Substitutions in a minibinder against a lithostathine-1-like protein

The starting design is a 63-residue minibinder that lays a short strand alongside a strand of its target and rests a helix on the neighboring surface. The target is a lithostathine-1-like protein from Gigantopelta aegis, possibly a single domain of it. All structures and outcomes here are predictions from a computer model, and none has been measured experimentally.

Target sequence: MCYRLGLDKKNHDDAMAACQNDGGFLIRIDSQKKHDYFAELYQENVMSTSSQLWIDGDDSDDEDEWRFTDGTLMTYTHWASSEPDHNGDCVRIRLRNQKVEWWDDNCDRIHEYICETPTA

Starting design: MKYKDLTEEEKKELAKELLERLEKNPRAIFSFEELKILMKYNKEDMKKKGKGIIQLYFRPEDL

Computed backbone of the complex, before any changes:
């Protein structure tokens, strides 16, 4: 897999479309190992501590049923302790209180993003 | 390439080479270790012309 860090802030739909133009999608973080690996983007100062990244995942059709864009139910999540609080239908990651965790957010907000693209 | 095996001077020299590679090819693919070095040692140059770098491609070694 090849990954793209999108530093031009986009809403969730536009971020997904940018990833799809590469032949991929917003990153699917489906394991603790993958979560920990990309949490290093913050811990190693690749991303600023205030940066938020869109990832694949939404529950817009069914409350509390989080799905990737391929329709697959998300079985791994890394929600912050108070999340999801139902103030949004899309998933972002951020650093807060020395922890990289998942938060739901309004899909129309603009954030940086990370794409996942199958490679040859 | 292992990030922790390089001296600070070696990392700064590598970071210059990585930035040049990115400037010549905006779709250059970095290792995650290269990405960390690129971003750590070029922050000031990126701040001065922040809108010049809108995307970074990388392939993790161990994922």
């Amino acid at each position: 897999m090849c990954y793209r860090l999108g530093l031009d802030k986009k809403n969730h739909d536009d971020a997904m479309a940018a990833c799809q133009n590469d032949g991929g999608f917003l990153i699917r973080i489906d394991s603790q190992k993958k979560h920990d690996y990309f949490a290093e983007l913050y811990q190693e100062n690749v991303m600023s501590t205030s940066s938020q990244l869109w990832i694949d995942g939404d529950d817009s059709d069914d409350e509390d049923e989080w799905r990737f864009t391929d329709g697959t139910l998300m079985t791994y999540t890394h929600w912050a302790s108070s999340e999801p609080d139902h103030n949004g239908d899309c998933v972002r990651i951020r650093l807060r209180n020395q922890k990289v965790e998942w938060w739901d957010d309004n899909c129309d907000r603009i954030h940086e993003y990370i794409c996942e693209t199958p490679t040859a | 390439m292992k990030y922790k095996d390089l001296t600070e001077e070696e990392k700064k020299e590598l970071a210059k080479e990585l930035l040049e590679r990115l400037e010549k090819n905006p779709r250059a693919i970095f290792s995650f270790e290269e990405l960390k070095i690129l971003m750590k040692y070029n922050k000031e140059d990126m701040k001065k012309k922040g809108k010049g770098i809108i995307q970074l491609y990388f392939r993790p070694e161990d994922l």

Binder residues Ile54, Leu56 and Phe58 form backbone hydrogen bonds with target Leu7, Leu5 and Tyr3, respectively. Between them, Gln55 and Tyr57 lie against target Arg4. The binder's following loop reaches the target helix that carries Tyr37 and Phe38, while the binder's second helix covers target Glu40, Leu41, Glu44 and Val46. Each mutant is made from, and compared with, the template, meaning the best design so far.

The first mutant is L56Q+L63M. In the binder strand, Leu56 pairs with target Leu5 and touches Leu7, while the terminal Leu63 rests on target Tyr3, Lys34, Tyr37 and Phe38. The mutant is a poorer predicted binder, and the model cannot place it reliably. A polar amide may be ill suited to the leucines near position 56, but the effects of the two substitutions cannot be separated.

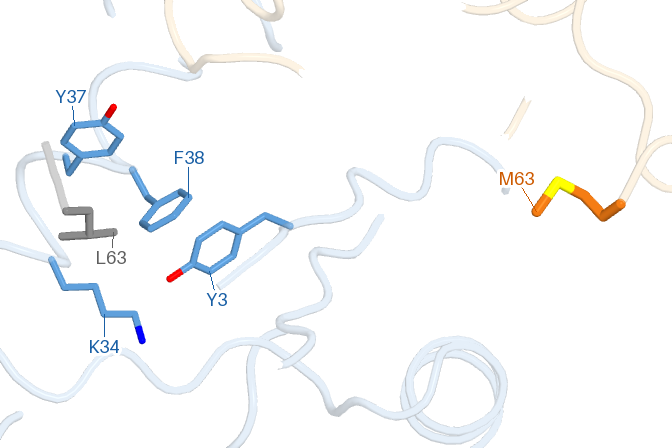
L63M, overlaid on the template's pose near target Tyr3, Lys34, Tyr37 and Phe38, with the old side chain gray, the new one orange and target residues blue. Only one of the repeated predictions is pictured each time, with dashes for its possible hydrogen bonds; a bond that most other predictions lack is treated as absent in the text.

I53V shortens a binder loop residue that only grazes target Leu7. Computed binding goes down, and no dependable pose emerges. So slight a contact does not explain the cost of removing one carbon.

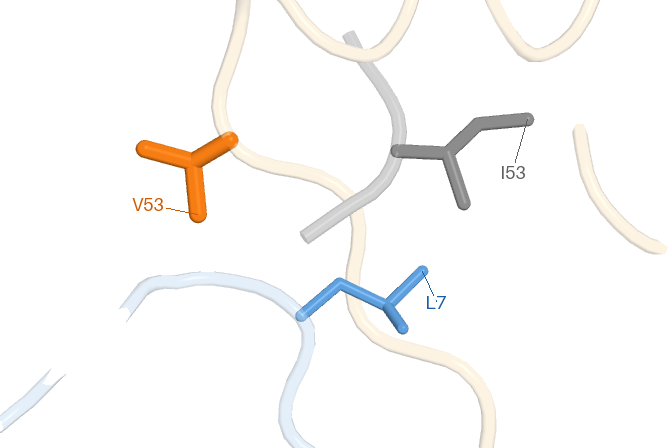
I53V, overlaid on the template's pose beside target Leu7.

D62N removes the charge from binder Asp62, a loop residue at the fringe of target Lys33 and Tyr37. Predicted binding is essentially unchanged. Asparagine stays just as peripheral, which suggests that the charge matters little, although binder Leu56 slips away from target Leu7.

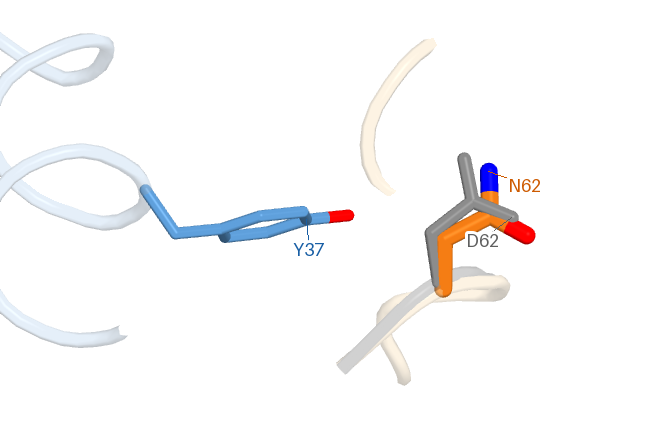
D62N beside target Tyr37.

In the binder's second helix, Met39 lies against target Val46, and M39Q gives it a polar tip. The mutant performs about as well as the template in silico. Glutamine keeps the contact and adds a hydrogen bond to the Val46 backbone. That bond may only repay the cost of taking the amide out of water.

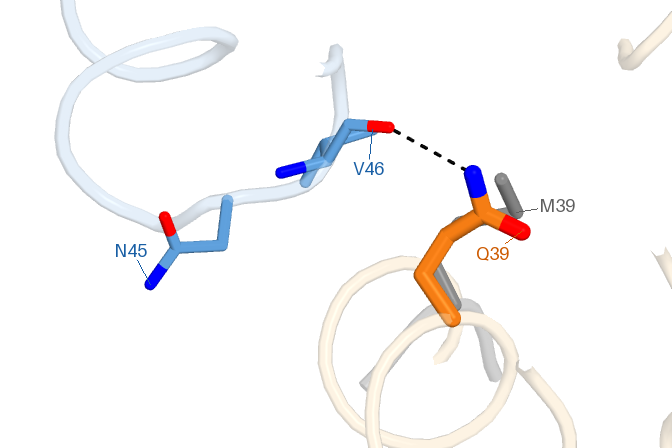
M39Q with target Asn45 and Val46.

F58K places a positive charge in the binder strand, where Phe58 pairs with target Tyr3 and nestles against Tyr3, Leu5 and Phe38. The mutant is far less likely to bind, by the model, and has no trustworthy pose. Lysine probably both forfeits the ring's packing and brings a charge into a hydrophobic patch.

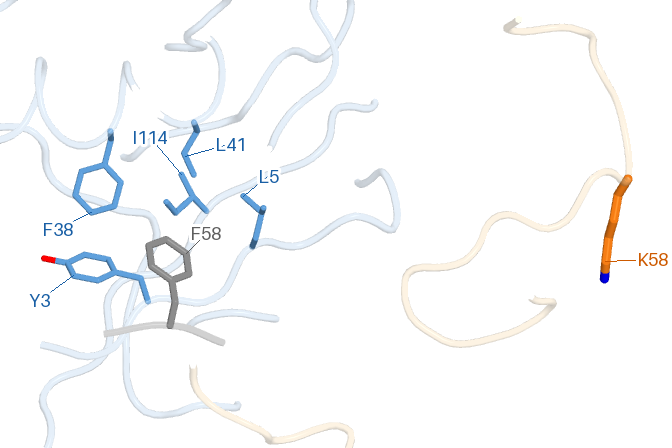
F58K, overlaid on the template's pose among target Tyr3, Leu5, Phe38, Leu41 and Ile114.

F58M offers the same patch of target Tyr3, Leu5 and Phe38 a flexible, nonpolar chain instead of the ring. Predicted binding is weaker, though the drop is smaller than with lysine, and the placement is uncertain. Hydrophobicity alone seems insufficient at this position.

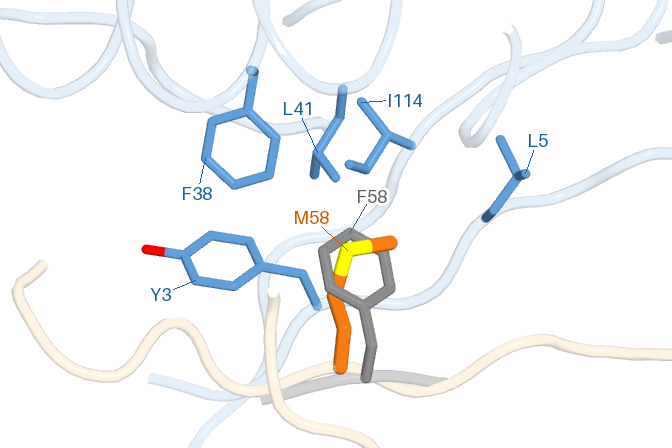
F58M among target Tyr3, Leu5, Phe38, Leu41 and Ile114.

K36N alters the binder helix where Lys36 forms a salt bridge with target Glu40 and lies along Glu44 and Val46. This mutant underperforms in silico, and the model settles on no clear arrangement. Short and neutral, asparagine presumably cannot replace a long, positive side chain facing an acidic surface.

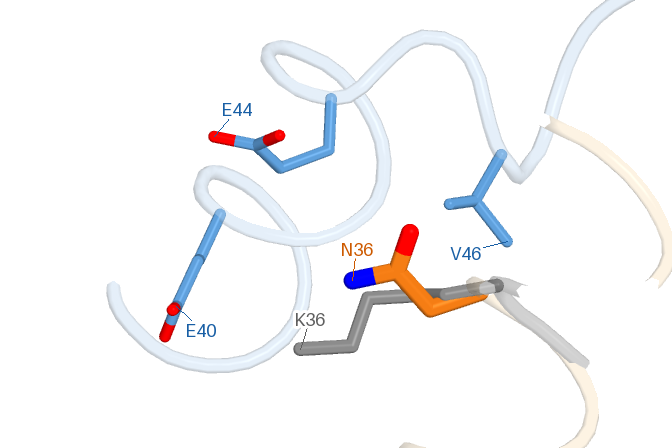
K36N near target Glu40, Glu44 and Val46.

One helical turn earlier, binder Phe32 covers target Tyr37, Glu40 and Leu41. F32H substitutes a smaller, polar ring, and computed binding holds level. Histidine keeps only the Tyr37 contact but adds a hydrogen bond to it. Meanwhile, binder Lys36 switches its salt bridge from target Glu40 to Glu44, and binder Phe58 reaches target Tyr37. The gains and losses appear to cancel.

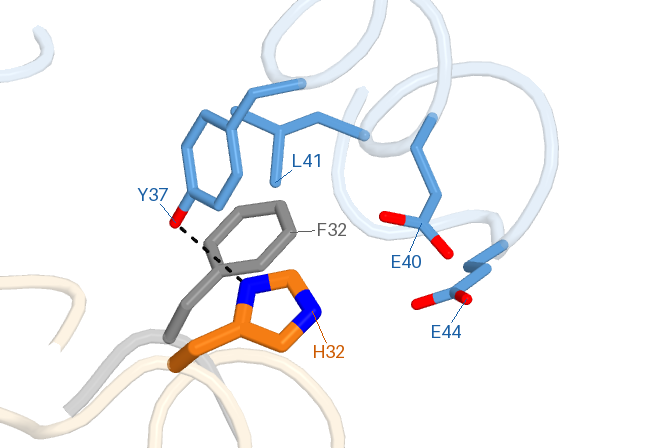
F32H with target Tyr37, Glu40, Leu41 and Glu44.

I54Q+E61P changes the loops on either side of the binder strand. Ile54 bonds through its backbone to target Leu7 and touches Asp8, whereas Glu61 only brushes target Tyr37. The mutant is about as likely to bind as the template, by the model. Gln54 keeps the old contacts and adds a backbone hydrogen bond with target Asp8, binder Lys43 finds the backbone of target Asn45, and Pro61 remains marginal. Extra hydrogen bonds evidently need not improve a prediction.

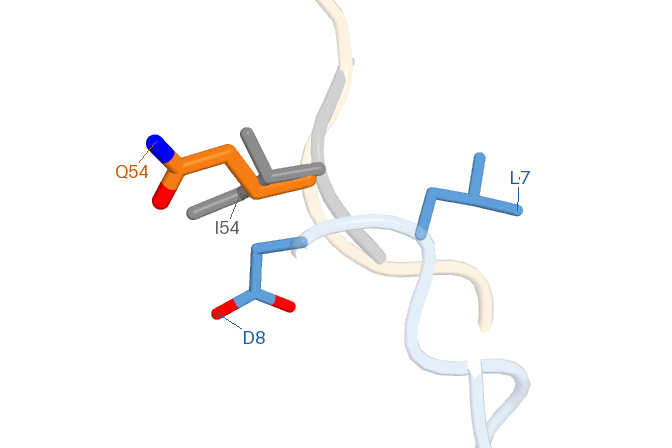
I54Q beside target Leu7 and Asp8.

F58I exchanges the binder ring that sits on target Tyr3, Leu5 and Phe38 for a branched aliphatic group. The result is a poorer predicted binder with no reliable pose. Isoleucine generally suits strands, so its showing, together with those of methionine and lysine, suggests that the patch needs the breadth and flatness of an aromatic ring.

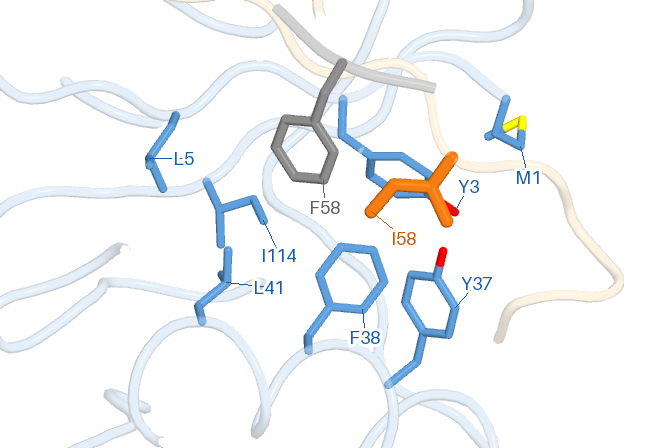
F58I, overlaid on the template's pose near target Tyr3, Leu5, Tyr37, Phe38 and Leu41.

M39Y puts an aromatic ring where binder Met39 meets target Val46. Computed binding falls, and the model is unsure where the binder sits. Since glutamine is tolerated here, tyrosine's bulk and rigidity are likelier causes than its polar hydroxyl.

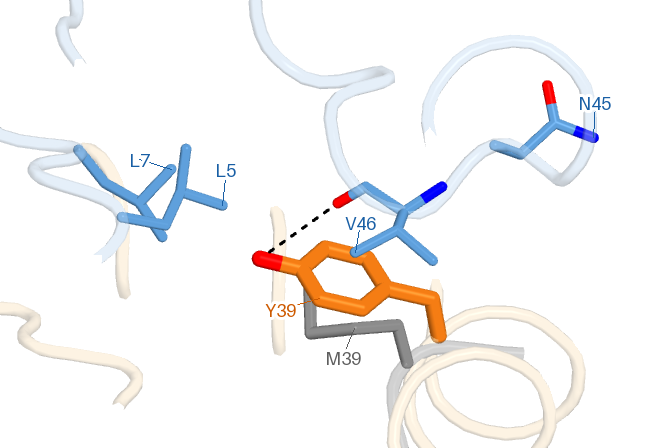
M39Y near target Leu5, Leu7, Asn45 and Val46.

Binder Arg59 follows the strand and makes only glancing contact with target Met1 and Thr119. R59F turns it into an aromatic residue. The mutant is less likely to bind, by the model, and its position is poorly defined. The sparse contacts offer no explanation, though a hydrophobic ring may be unsuitable at a largely exposed site.

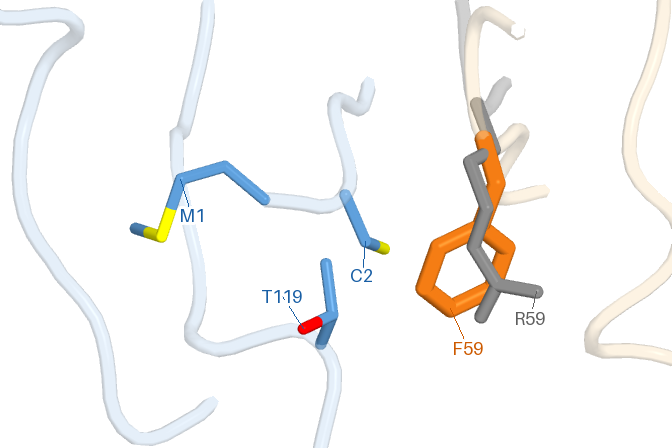
R59F near target Met1, Cys2 and Thr119.

R59L+L63M replaces the same lightly engaged arginine along with binder Leu63, which rests on target Tyr3, Lys34, Tyr37 and Phe38. Predicted binding weakens, again without a credible pose. The result is consistent with position 59 disfavoring hydrophobic residues. However, L63M is never tested alone, so its share is unknown.

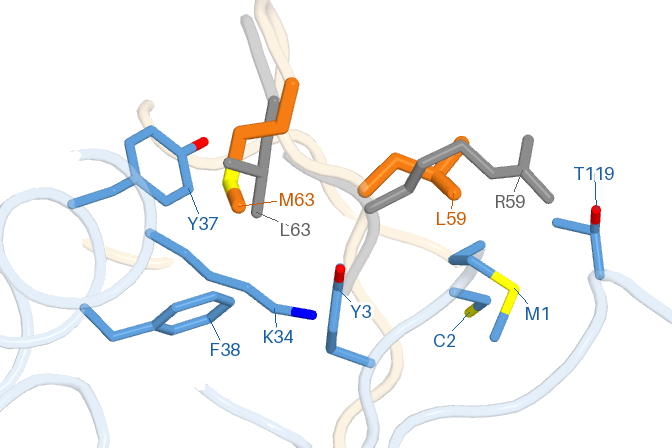
R59L+L63M with target Met1, Cys2, Tyr3, Lys34, Tyr37, Phe38 and Thr119.

I54V trims the binder residue that pairs with target Leu7 and touches Asp8. There is no appreciable change in computed binding. Valine loses the Asp8 contact but keeps the backbone hydrogen bond. As with glutamine, the main chain appears to do the useful work at position 54.

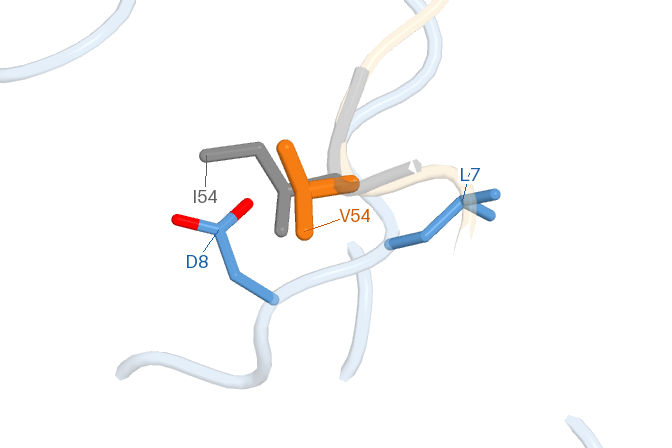
I54V beside target Leu7 and Asp8.

P60I replaces the binder loop proline that lies against target Tyr3 and Tyr37. The mutant is a much better predicted binder and becomes the template. Isoleucine keeps those contacts and also reaches target Phe38, which binder Leu63 gives up. It probably fills this aromatic hollow more completely, and removing proline may also let the backbone adjust.

The rest of the interface shifts as well. Binder Met39 gains target Leu5 and binder Lys36 adds a salt bridge with target Glu44, while binder Leu35 and Leu56 lose target Val46 and Leu7, respectively. Binder Glu33 comes close to the like-charged target Glu40, an unfavorable pairing that is apparently outweighed.

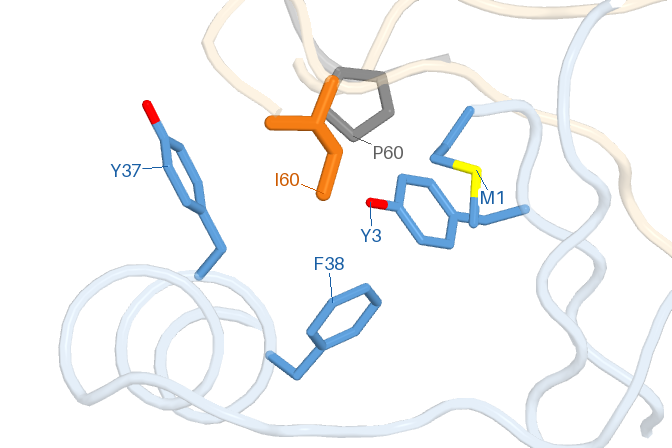
P60I with target Met1, Tyr3, Tyr37 and Phe38.

D62N is now made in the Ile60 template, where binder Asp62 has a backbone hydrogen bond to target Lys33 and both touches and hydrogen-bonds to Tyr37. Predicted binding stays about the same. Asparagine retains only the Lys33 bond, and binder Phe58 picks up target Arg4. The contacts between position 62 and Tyr37 thus seem dispensable.

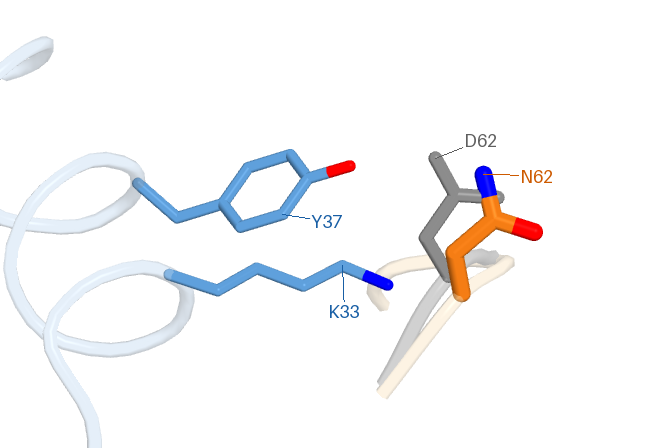
D62N with target Lys33 and Tyr37.

K36V puts a short, nonpolar residue in place of binder Lys36, which now forms salt bridges with target Glu40 and Glu44 and lies along Glu44 and Val46. The mutant underperforms the template in silico. Valine still touches Glu44 and Val46, but the salt bridges vanish, and binder Phe32 and Met39 lose target Tyr37 and Leu5, respectively. Taken with the asparagine result, this points to lysine's charge and reach, though valine's low helix propensity may contribute.

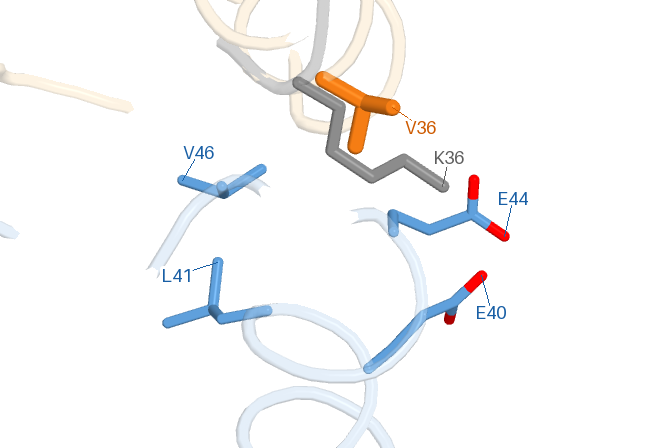
K36V near target Glu40, Leu41, Glu44 and Val46.

M39L+L56V changes two binder residues that meet target Leu5. Met39 touches it and Val46 from the helix, while Leu56 both touches it and pairs with its backbone. Predicted binding is stronger, and the mutant becomes the template. Leu39 keeps methionine's contacts, and Val56 keeps only the backbone pairing. Binder Tyr57 gains packing against target Cys2 and Asp22, and binder Phe58 against target Arg4, while binder Lys36 loses its salt bridge to target Glu44. Leucine suits helices and valine suits strands, so the pair may seat the binder more neatly, but neither can be credited alone.

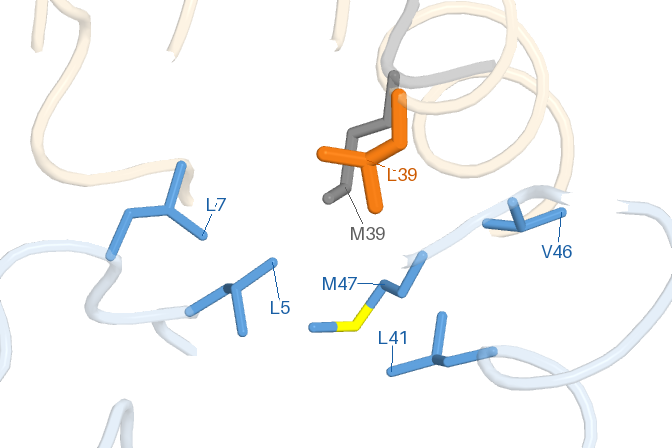
M39L among target Leu5, Leu7, Leu41, Val46 and Met47.

This design, carrying M39L+L56V+P60I, is the best overall. Its predicted binding is far stronger than that of the starting design, and its interface is modelled with confidence.

Final design: MKYKDLTEEEKKELAKELLERLEKNPRAIFSFEELKILLKYNKEDMKKKGKGIIQVYFRIEDL

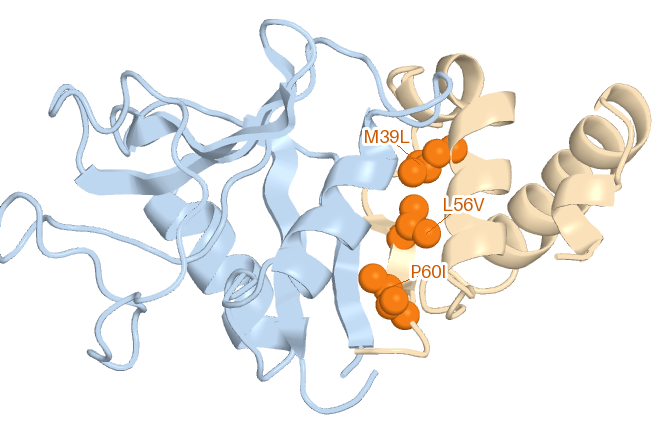
The whole final complex, with the target pale blue, the binder pale orange and the side chains that differ from the start as orange spheres.

For this target, the predictions favor a binder whose backbone at positions 54, 56 and 58 pairs with target Leu7, Leu5 and Tyr3. The clearest side-chain preferences lie around the target's aromatic residues: phenylalanine at binder position 58, against Tyr3, Leu5 and Phe38, and a branched hydrophobic residue such as isoleucine at 60, against Tyr3, Tyr37 and Phe38. The binder helix does best with lysine at 36, facing target Glu40, and a medium-sized side chain at 39, over target Leu5 and Val46. Leucine there is favored in combination with valine at 56.

The final model also has binder Arg27 and Tyr57 engaging target Asp22, and binder Gln55 engaging target Arg4, though these positions are never varied. Binder positions 32, 54, 61 and 62 accept the substitutions tried with little net effect. The predictions argue against charged or nonaromatic replacements at 58, short neutral residues at 36, a bulky ring at 39, hydrophobic residues at 59 and shortening Ile53. Throughout, they appear to reward a well-fitted nonpolar surface and a well-placed charge more than additional hydrogen bonds.